The target is immunity protein 35 of a polymorphic toxin system, from Actinomycetes.

Target sequence: MNIQELSALLQSKGVPADAYSIGSDSNESYCLLLEQGSWHVYYSERGNRNEERVYTSEADACQALLDMLLRDRTVQSYMRDN

Starting antibody Fv, numbered sequentially along each chain: VH: DVQLQESGPSLVKPSQTLSLTCSVTGDSVTSGPLSWIRKFPGNRLEYMGYVGRTGHIAYNPSLKSRISITRDTSKNQYYLDLNSVTTEDTATYYCANDSYGYWGQGTLVTVSA VL: DIVLTQSPATLSVTPGNSVSLSCRASQSVSSYLHWYQQKSHESPRLLIKAASTLESGIPSRFSGSGSGTDFTLSINSVETEDFGMYFCQQDLNEFVTFGGGTKLEIK

In silico complex, binder last:
């Protein structure tokens, strides 16, 4: 799975668009971005990268972002209401 | 909607520990930052610290030697402990999910001998 | 620490007139600057998020502008319920700070 496929999948599942950011940091969002050849996945909050994981594979990073979003209780509640 | 309610003593003696509880309803304790903020006489606000969505804790550097913020996710409760209080700690204490603009009503704590 | 300096400390205004409140940061906070109102015996109320985004339920006479270090809260045609304290807050980093406040009072 690449980032284009991930973005389409997240939309199809009804994940709120403001819950994640692909390609850039966004406060209070799960982020996935490429820095110096490595894929970074984390929760951004007040300038911190919380629970950051670093991957060499785009596919592994995309799966990690998907898993983080689908296990988040606020995201789950939003998706249930839709 | 999210509702927050502060509880604890209204009077604390100098040198004791001020302990407050924030009870959160309508959301989980993992839903964004939960902050402790106080208002002094004279209408000055001070940000004390927070526990974040992932459990990250940050403290105001001026308080870090005396402050503890903890949470109990099973009870949807957050706790503030402020050690070794003085009369300068007299303030109205708020818990807040300030990223979403949800604030408790506040509780006045007076530190007096 | 990022210091937020609000000016003026007190602003006297006749209802119906418009005012602007200033908040200046000691270093850039990008757009991570928020405005609160606090009336006597009430909890703070979020008015403006991220420099310029009006919160739901806030009257359109409130607006915010600026980025970086210089920020303005504007109130067009001040109403009697608008009197009270106004605070700016930054949360660019985990060392969140408030400004000293501006008291808006009747002239």

All structures and effects on binding described here are computed, with outcomes resting on an interface score rather than on experiments.

## Trial 1: Light 94

What does light E94->Y do to the starting design, our first baseline?

The modelled interface deteriorates sharply. In the baseline, this CDR-L3 glutamate hydrogen-bonds to target N48, and its backbone bonds to the backbone of target R46. The mutant cannot be placed reliably on the target, so its contacts are unknown. A bulky aromatic ring may be a poor substitute for a flexible carboxylate at this polar spot.

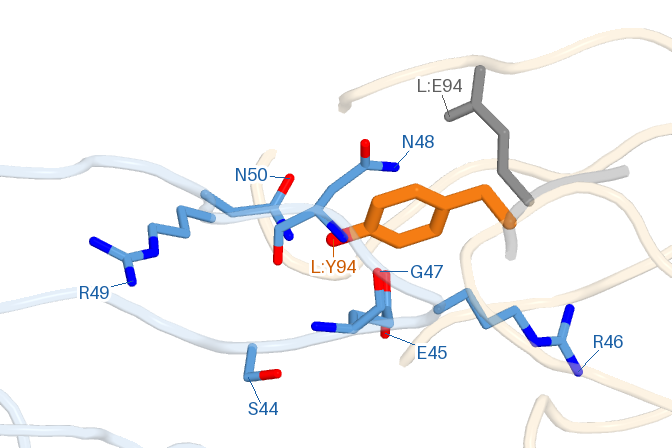
Light E94->Y, with the old side chain in gray, the new one in orange, and target residues including R46, G47 and N48 in blue. Only one of the repeated predictions is pictured each time, with dashes for its possible hydrogen bonds; the text follows the consensus of the predictions, so the two can differ.

## Trial 2: Heavy 27, 50 and 100

How does heavy D27->E + heavy Y50->R + heavy Y100->F fare?

It ranks far lower than the baseline, with no dependable binding geometry. Heavy Y50 in CDR-H2 originally rests against target R46, so an arginine there could set one positive charge against another. Heavy D27 has no consistent contact and heavy Y100 only grazes target E28, but their mutations may contribute too.

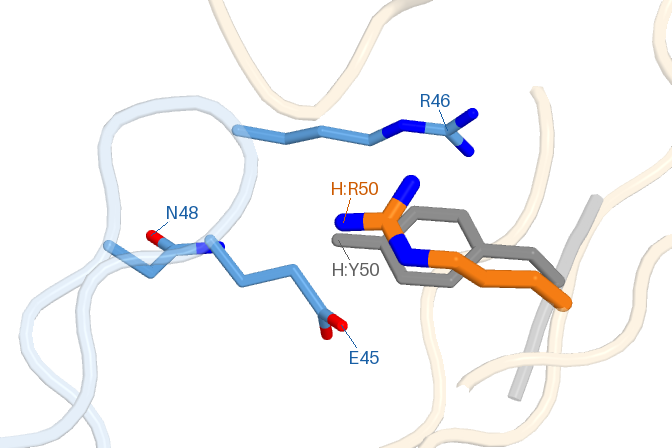
Heavy Y50->R beside target E45, R46 and N48.

## Trial 3: Heavy 53 and 56, light 92

What follows from heavy R53->K + heavy H56->F + light L92->K?

The result is a much poorer predicted binder, whose placement is uncertain. In CDR-H2 of the baseline, heavy R53 lies against target Y43, forms a salt bridge with target D72, and hydrogen-bonds to target T74 and, through the backbone, target E45. Lysine keeps the charge but lacks arginine's flat, branched tip. Phenylalanine cannot reproduce the hydrogen bond from heavy H56 to target N48. Either loss might matter, while light L92 only skims target R46 and G47.

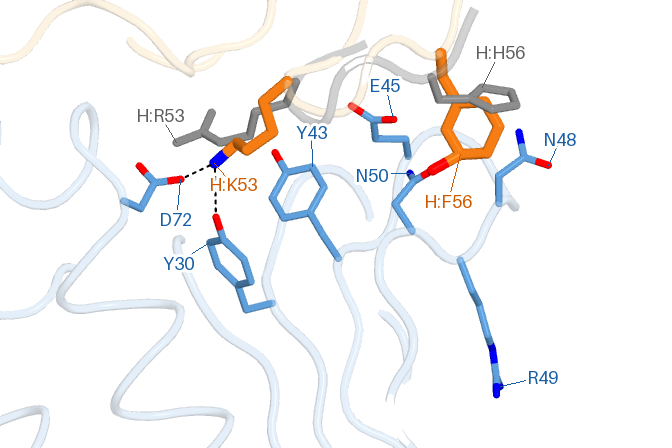
Heavy R53->K + heavy H56->F among target Y43, E45, N48, N50 and D72.

## Trial 4: Heavy 30 and 100

Where does heavy T30->S + heavy Y100->L rank?

It is far inferior to the baseline by the score. Heavy T30 in CDR-H1 only brushes target R73, and heavy Y100 in CDR-H3 is just as marginal at target E28. Both mutations shrink the side chain, but such faint contacts do not explain why the variant yields no trustworthy complex.

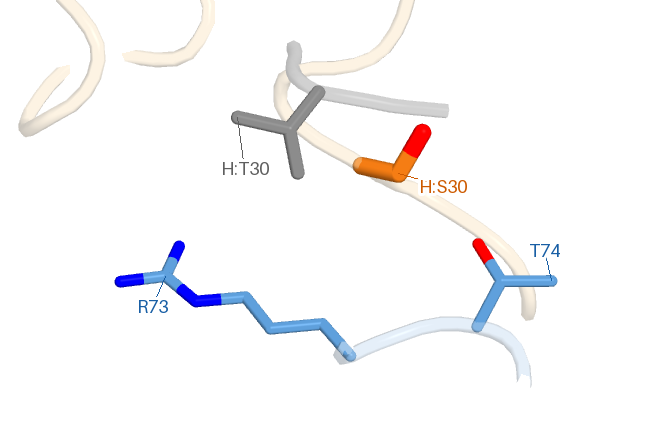
Heavy T30->S near target R73 and T74.

## Trial 5: Heavy 33 and 52, light 93

What is the effect of heavy P33->T + heavy G52->E + light N93->S?

The predicted effect is strongly negative, and the binding mode is unresolved. Heavy P33 in CDR-H1 sits against target R46 in the baseline, while heavy G52 and light N93 lightly touch target E45 and R46, respectively. Replacing glycine with glutamate may crowd and repel target E45, and losing proline may loosen CDR-H1. The trial cannot separate these possibilities.

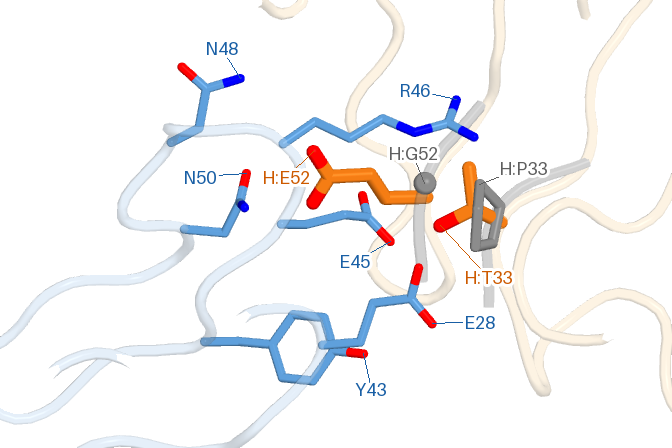
Heavy P33->T + heavy G52->E with target E28, E45, R46 and N48.

## Trial 6: Heavy 100, light 92

How does the design respond to heavy Y100->F + light L92->F?

Its modelled interface deteriorates greatly, leaving no reliable pose. The heavy mutation removes a hydroxyl from a residue that just reaches target E28. The light mutation enlarges a CDR-L3 side chain on the fringe of target R46 and G47. Neither original contact accounts for so large a drop.

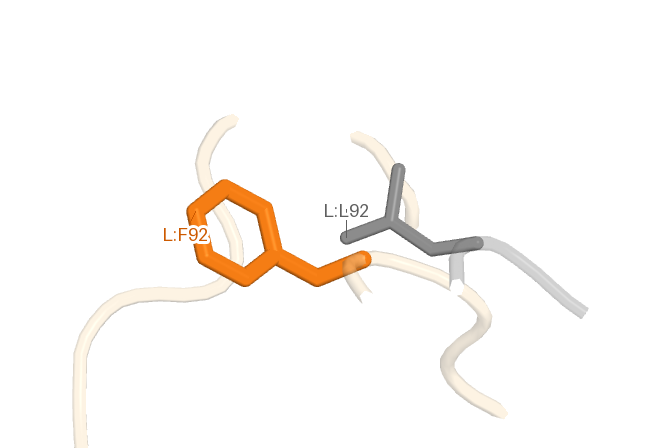
Light L92->F, with no target residue near enough to be drawn.

## Trial 7: Heavy 52 and 99, light 93

What happens with heavy G52->R + heavy S99->A + light N93->D?

This variant ranks far lower and cannot be positioned with confidence. Alanine lacks the hydroxyl of heavy S99, a CDR-H3 residue that hydrogen-bonds to target E28, whereas light N93 hardly meets target R46. Arginine at heavy 52 could in principle pair with target E45, yet variants with either charge there have now fallen. Space may be the limitation, although neither mutation is tested alone.

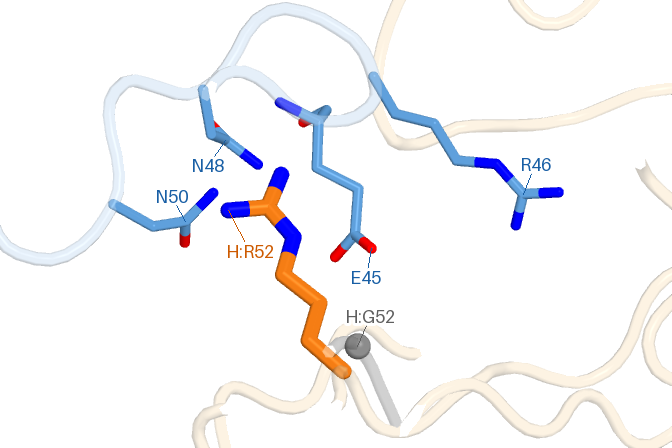
Heavy G52->R alongside target E45, R46, N48 and N50.

## Trial 8: Heavy 56

What does heavy H56->Y do?

It gives a far poorer predicted binder than the baseline, which is still the starting design. The histidine hydrogen-bonds to target N48, and tyrosine is longer, with its polar group in a different place. That bond may be lost, but there is no credible model of the new complex in which to check.

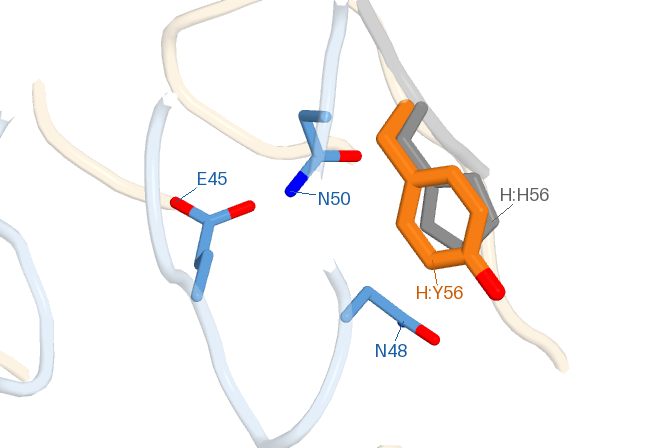
Heavy H56->Y next to target E45, N48 and N50.

## Trial 9: Heavy 56, light 31 and 55

How does heavy H56->Y + light S31->N + light E55->L compare?

It is superior by the score, and all three mutations enter the baseline. Heavy Y56 now lies against target N50, replacing the histidine's hydrogen bond to target N48. Elsewhere, the backbone bond between light E94 and target R46 disappears.

Light 31 in CDR-L1 and light 55 in CDR-L2 make no consistent target contact before or after. Yet they are the only differences from trial 8, so one or both must reverse that outcome. The contacts do not show how. Removing a negative charge might ease the approach to an acidic target, or the loops might settle differently.

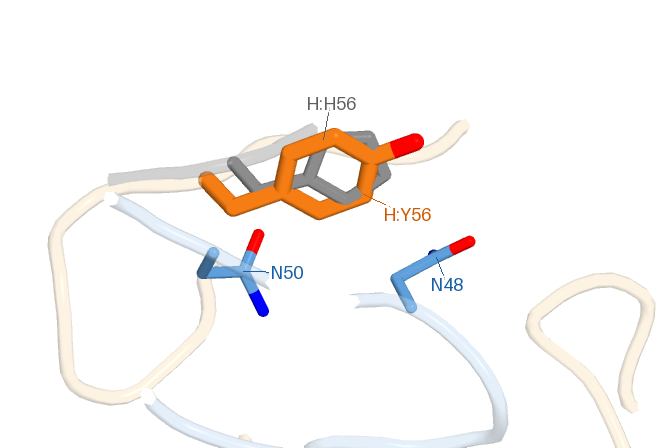
Heavy H56->Y with target N48 and N50.

## Trial 10: Light 32

What comes of light Y32->S?

The modelled interface improves, and the serine is carried forward. The CDR-L1 tyrosine leans on target N27, whereas the small serine has no lasting contact with the target. Since this is the only mutation, that packing appears dispensable. Perhaps the large ring hinders the fit of neighbouring loops, although no new contact confirms this.

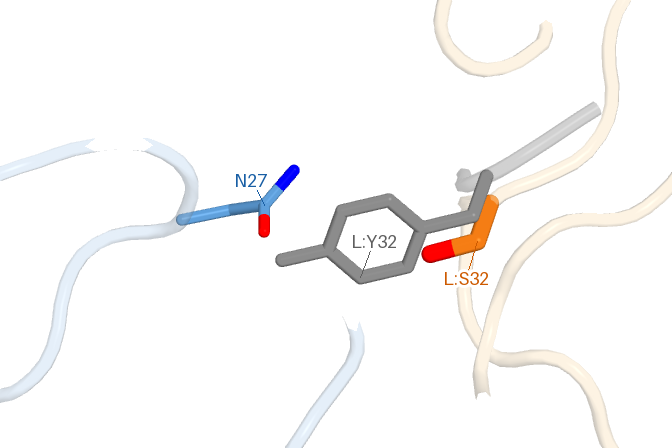
Light Y32->S beside target N27.

## Trial 11: Heavy 53, 54 and 56

Where does heavy R53->E + heavy T54->I + heavy Y56->F leave the design?

It is far inferior by the score, with no well-defined pose. The charge reversal at heavy 53 would turn the salt bridge with target D72 into a repulsion, making it a plausible cause. However, isoleucine also adds nonpolar bulk where heavy T54 fits against target Y43, N50 and E51, and phenylalanine removes the hydroxyl of heavy Y56 beside target N50.

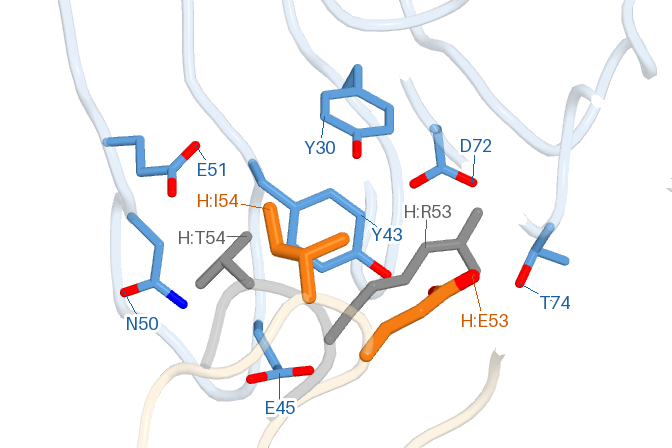
Heavy R53->E + heavy T54->I among target Y43, N50, E51, D72 and T74.

## Trial 12: Heavy 100, light 92

What is the outcome of heavy Y100->K + light L92->V?

The predicted effect is positive, so both mutations join the baseline. Neither tyrosine nor lysine at heavy 100 holds a contact in this background, and light V92 skims target R46 and G47 just as leucine does. The differences lie elsewhere: light E94 regains its backbone bond with target R46, while heavy P33 loses its packing against target E45.

Valine might subtly reposition CDR-L3, and lysine might complement the target's negative charge from a distance. Neither can be credited alone.

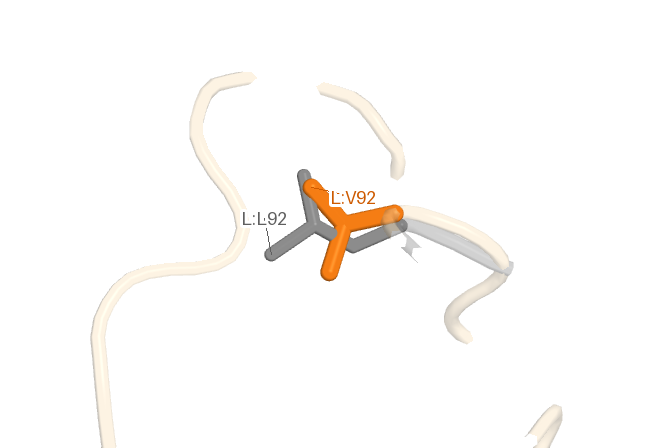
Light L92->V, with no target residue within drawing range.

## Trial 13: Heavy 33 and 99

How does heavy P33->H + heavy S99->W turn out?

The variant ranks far lower, and its position on the target is uncertain. In the baseline, heavy P33 flanks target R46 and heavy S99 hydrogen-bonds to target E28. Both compact residues become aromatic ones, which may not fit. Trials 5 and 7 also drop with small replacements here, so the proline's shape and the serine's hydroxyl may matter as well as size, though all these trials include other mutations.

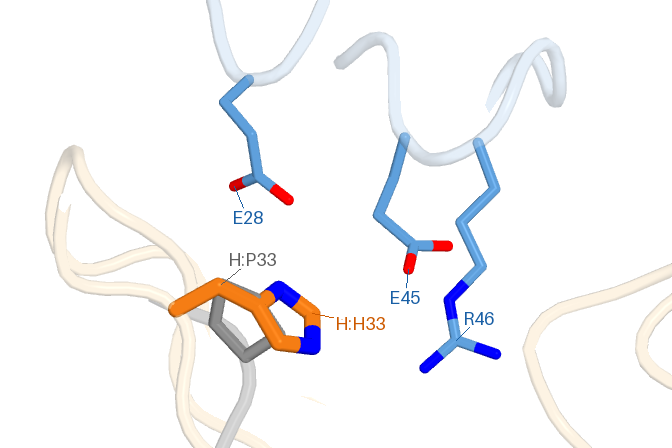
Heavy P33->H near target E28, E45 and R46.

## Trial 14: Heavy 54, 56 and 98

What results from heavy T54->E + heavy Y56->G + heavy D98->E?

The modelled interface deteriorates severely. Heavy E54 keeps the threonine's packing against target N50 and hydrogen-bonds to the backbone of target E51, but no longer packs against target Y43 or E51. Glycine at heavy 56 gives up the ring's contact with target N50. In CDR-H3, heavy E98 preserves the salt bridge with target R46.

Elsewhere, heavy R53 gains a hydrogen bond to target Y30 and a salt bridge with target E51, heavy P33 meets target E45 again, and light E94 loses its bond to target N48. The added interactions apparently fail to make up for what is lost.

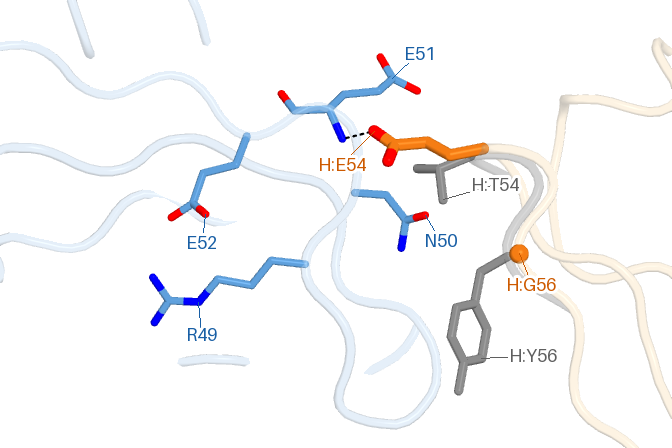
Heavy T54->E + heavy Y56->G against target R49, N50, E51 and E52.

## Trial 15: Heavy 50 and 54, light 96

What does heavy Y50->Q + heavy T54->P + light V96->D produce?

It produces a much poorer predicted binder with no settled orientation. Heavy Y50 and light V96 both line the space around target R46. Aspartate could attract that arginine, but heavy D98 and light D91 already pair with it, so nonpolar packing may be more useful than another acid. Proline at heavy 54 could also distort CDR-H2 beside target Y43, N50 and E51.

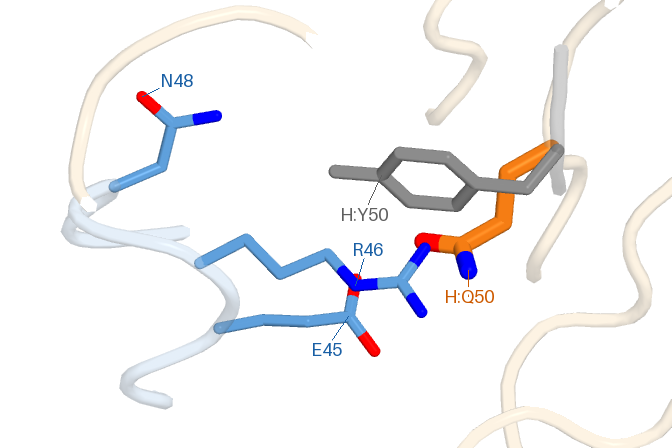
Heavy Y50->Q with target E45, R46 and N48.

## Trial 16: Heavy 30, light 93

Which way does heavy T30->G + light N93->R move the design?

It ranks lower, and the baseline stands. Heavy T30 brushes target R73 and T74, and glycine keeps only the latter touch. Light 93 remains at the edge of target R46. A more flexible CDR-H1 or a positive charge near that arginine could be responsible, but the small contact changes do not settle it.

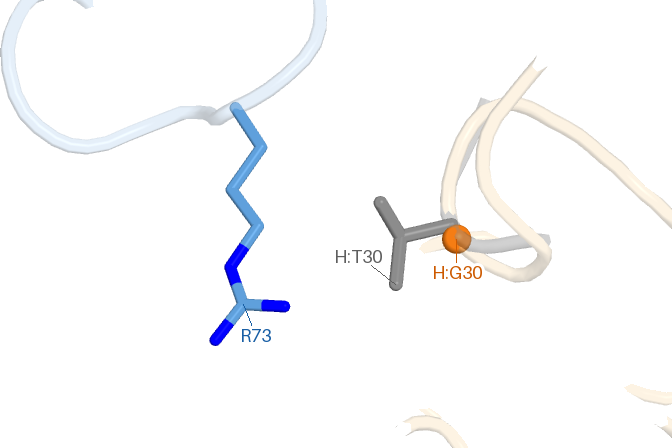
Heavy T30->G near target R73.

## Trial 17: Heavy 31, 56 and 98

How does heavy S31->Q + heavy Y56->L + heavy D98->G perform?

The predicted effect is large and negative, and no reliable complex emerges. Glycine cannot form the salt bridge that heavy D98 makes with target R46, which is a likely cost. Leucine also replaces the ring resting on target N50, while heavy S31 only grazes target T74. Their separate contributions are unknown, and none of the mutations is kept.

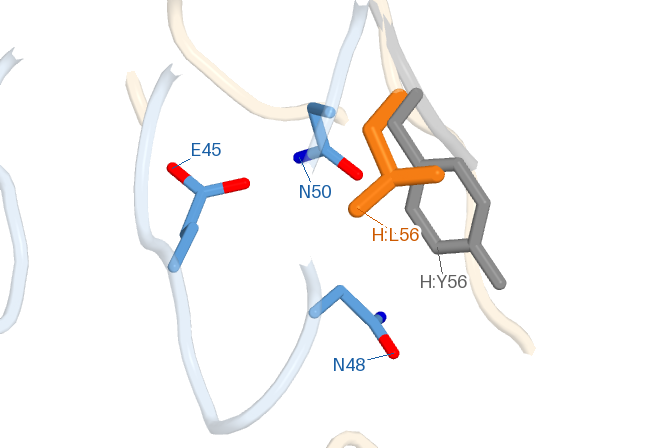
Heavy Y56->L beside target E45, N48 and N50.

## The resulting design

The best design overall is the baseline from trial 12, which ranks far higher than the start. It carries heavy H56->Y + heavy Y100->K + light S31->N + light Y32->S + light E55->L + light L92->V.

Its sequence is: VH: DVQLQESGPSLVKPSQTLSLTCSVTGDSVTSGPLSWIRKFPGNRLEYMGYVGRTGYIAYNPSLKSRISITRDTSKNQYYLDLNSVTTEDTATYYCANDSKGYWGQGTLVTVSA VL: DIVLTQSPATLSVTPGNSVSLSCRASQSVSNSLHWYQQKSHESPRLLIKAASTLLSGIPSRFSGSGSGTDFTLSINSVETEDFGMYFCQQDVNEFVTFGGGTKLEIK

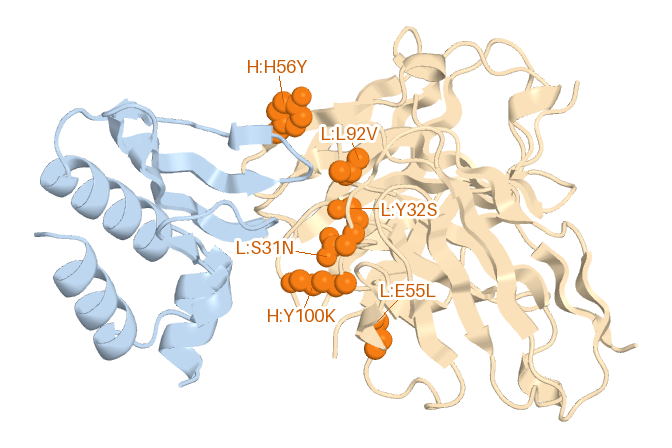
The whole final complex, with the target in pale blue, the binder in pale orange, and side chains that differ from the start as orange spheres.

The predictions favor a binder that surrounds target R46. Acidic heavy D98 and light D91 form salt bridges with it, while heavy P33, heavy Y50 and light V96 supply nonpolar and aromatic packing. Framework residue heavy Y47 and the backbone of light E94 add hydrogen bonds.

Around that centre, the favored design keeps arginine at heavy 53 for target D72 and a compact threonine at heavy 54 for target Y43, N50 and E51. Polar heavy S99 and light E94 hydrogen-bond to target E28 and N48, respectively. Tyrosine at heavy 56 rests on target N50, but is favored only alongside light-chain mutations.

Most retained mutations lie at or beyond the rim of the interface, and only the small serine at light 32 shows a predicted benefit in isolation. The rim is still sensitive, as other variants at heavy 30, heavy 100 and light 92 show. Although most evidence comes from combined mutations, the predictions favor avoiding bulk at heavy 33, 52 and 99, tyrosine at light 94, a negative charge at heavy 53, and any loss of the acids and packing around target R46.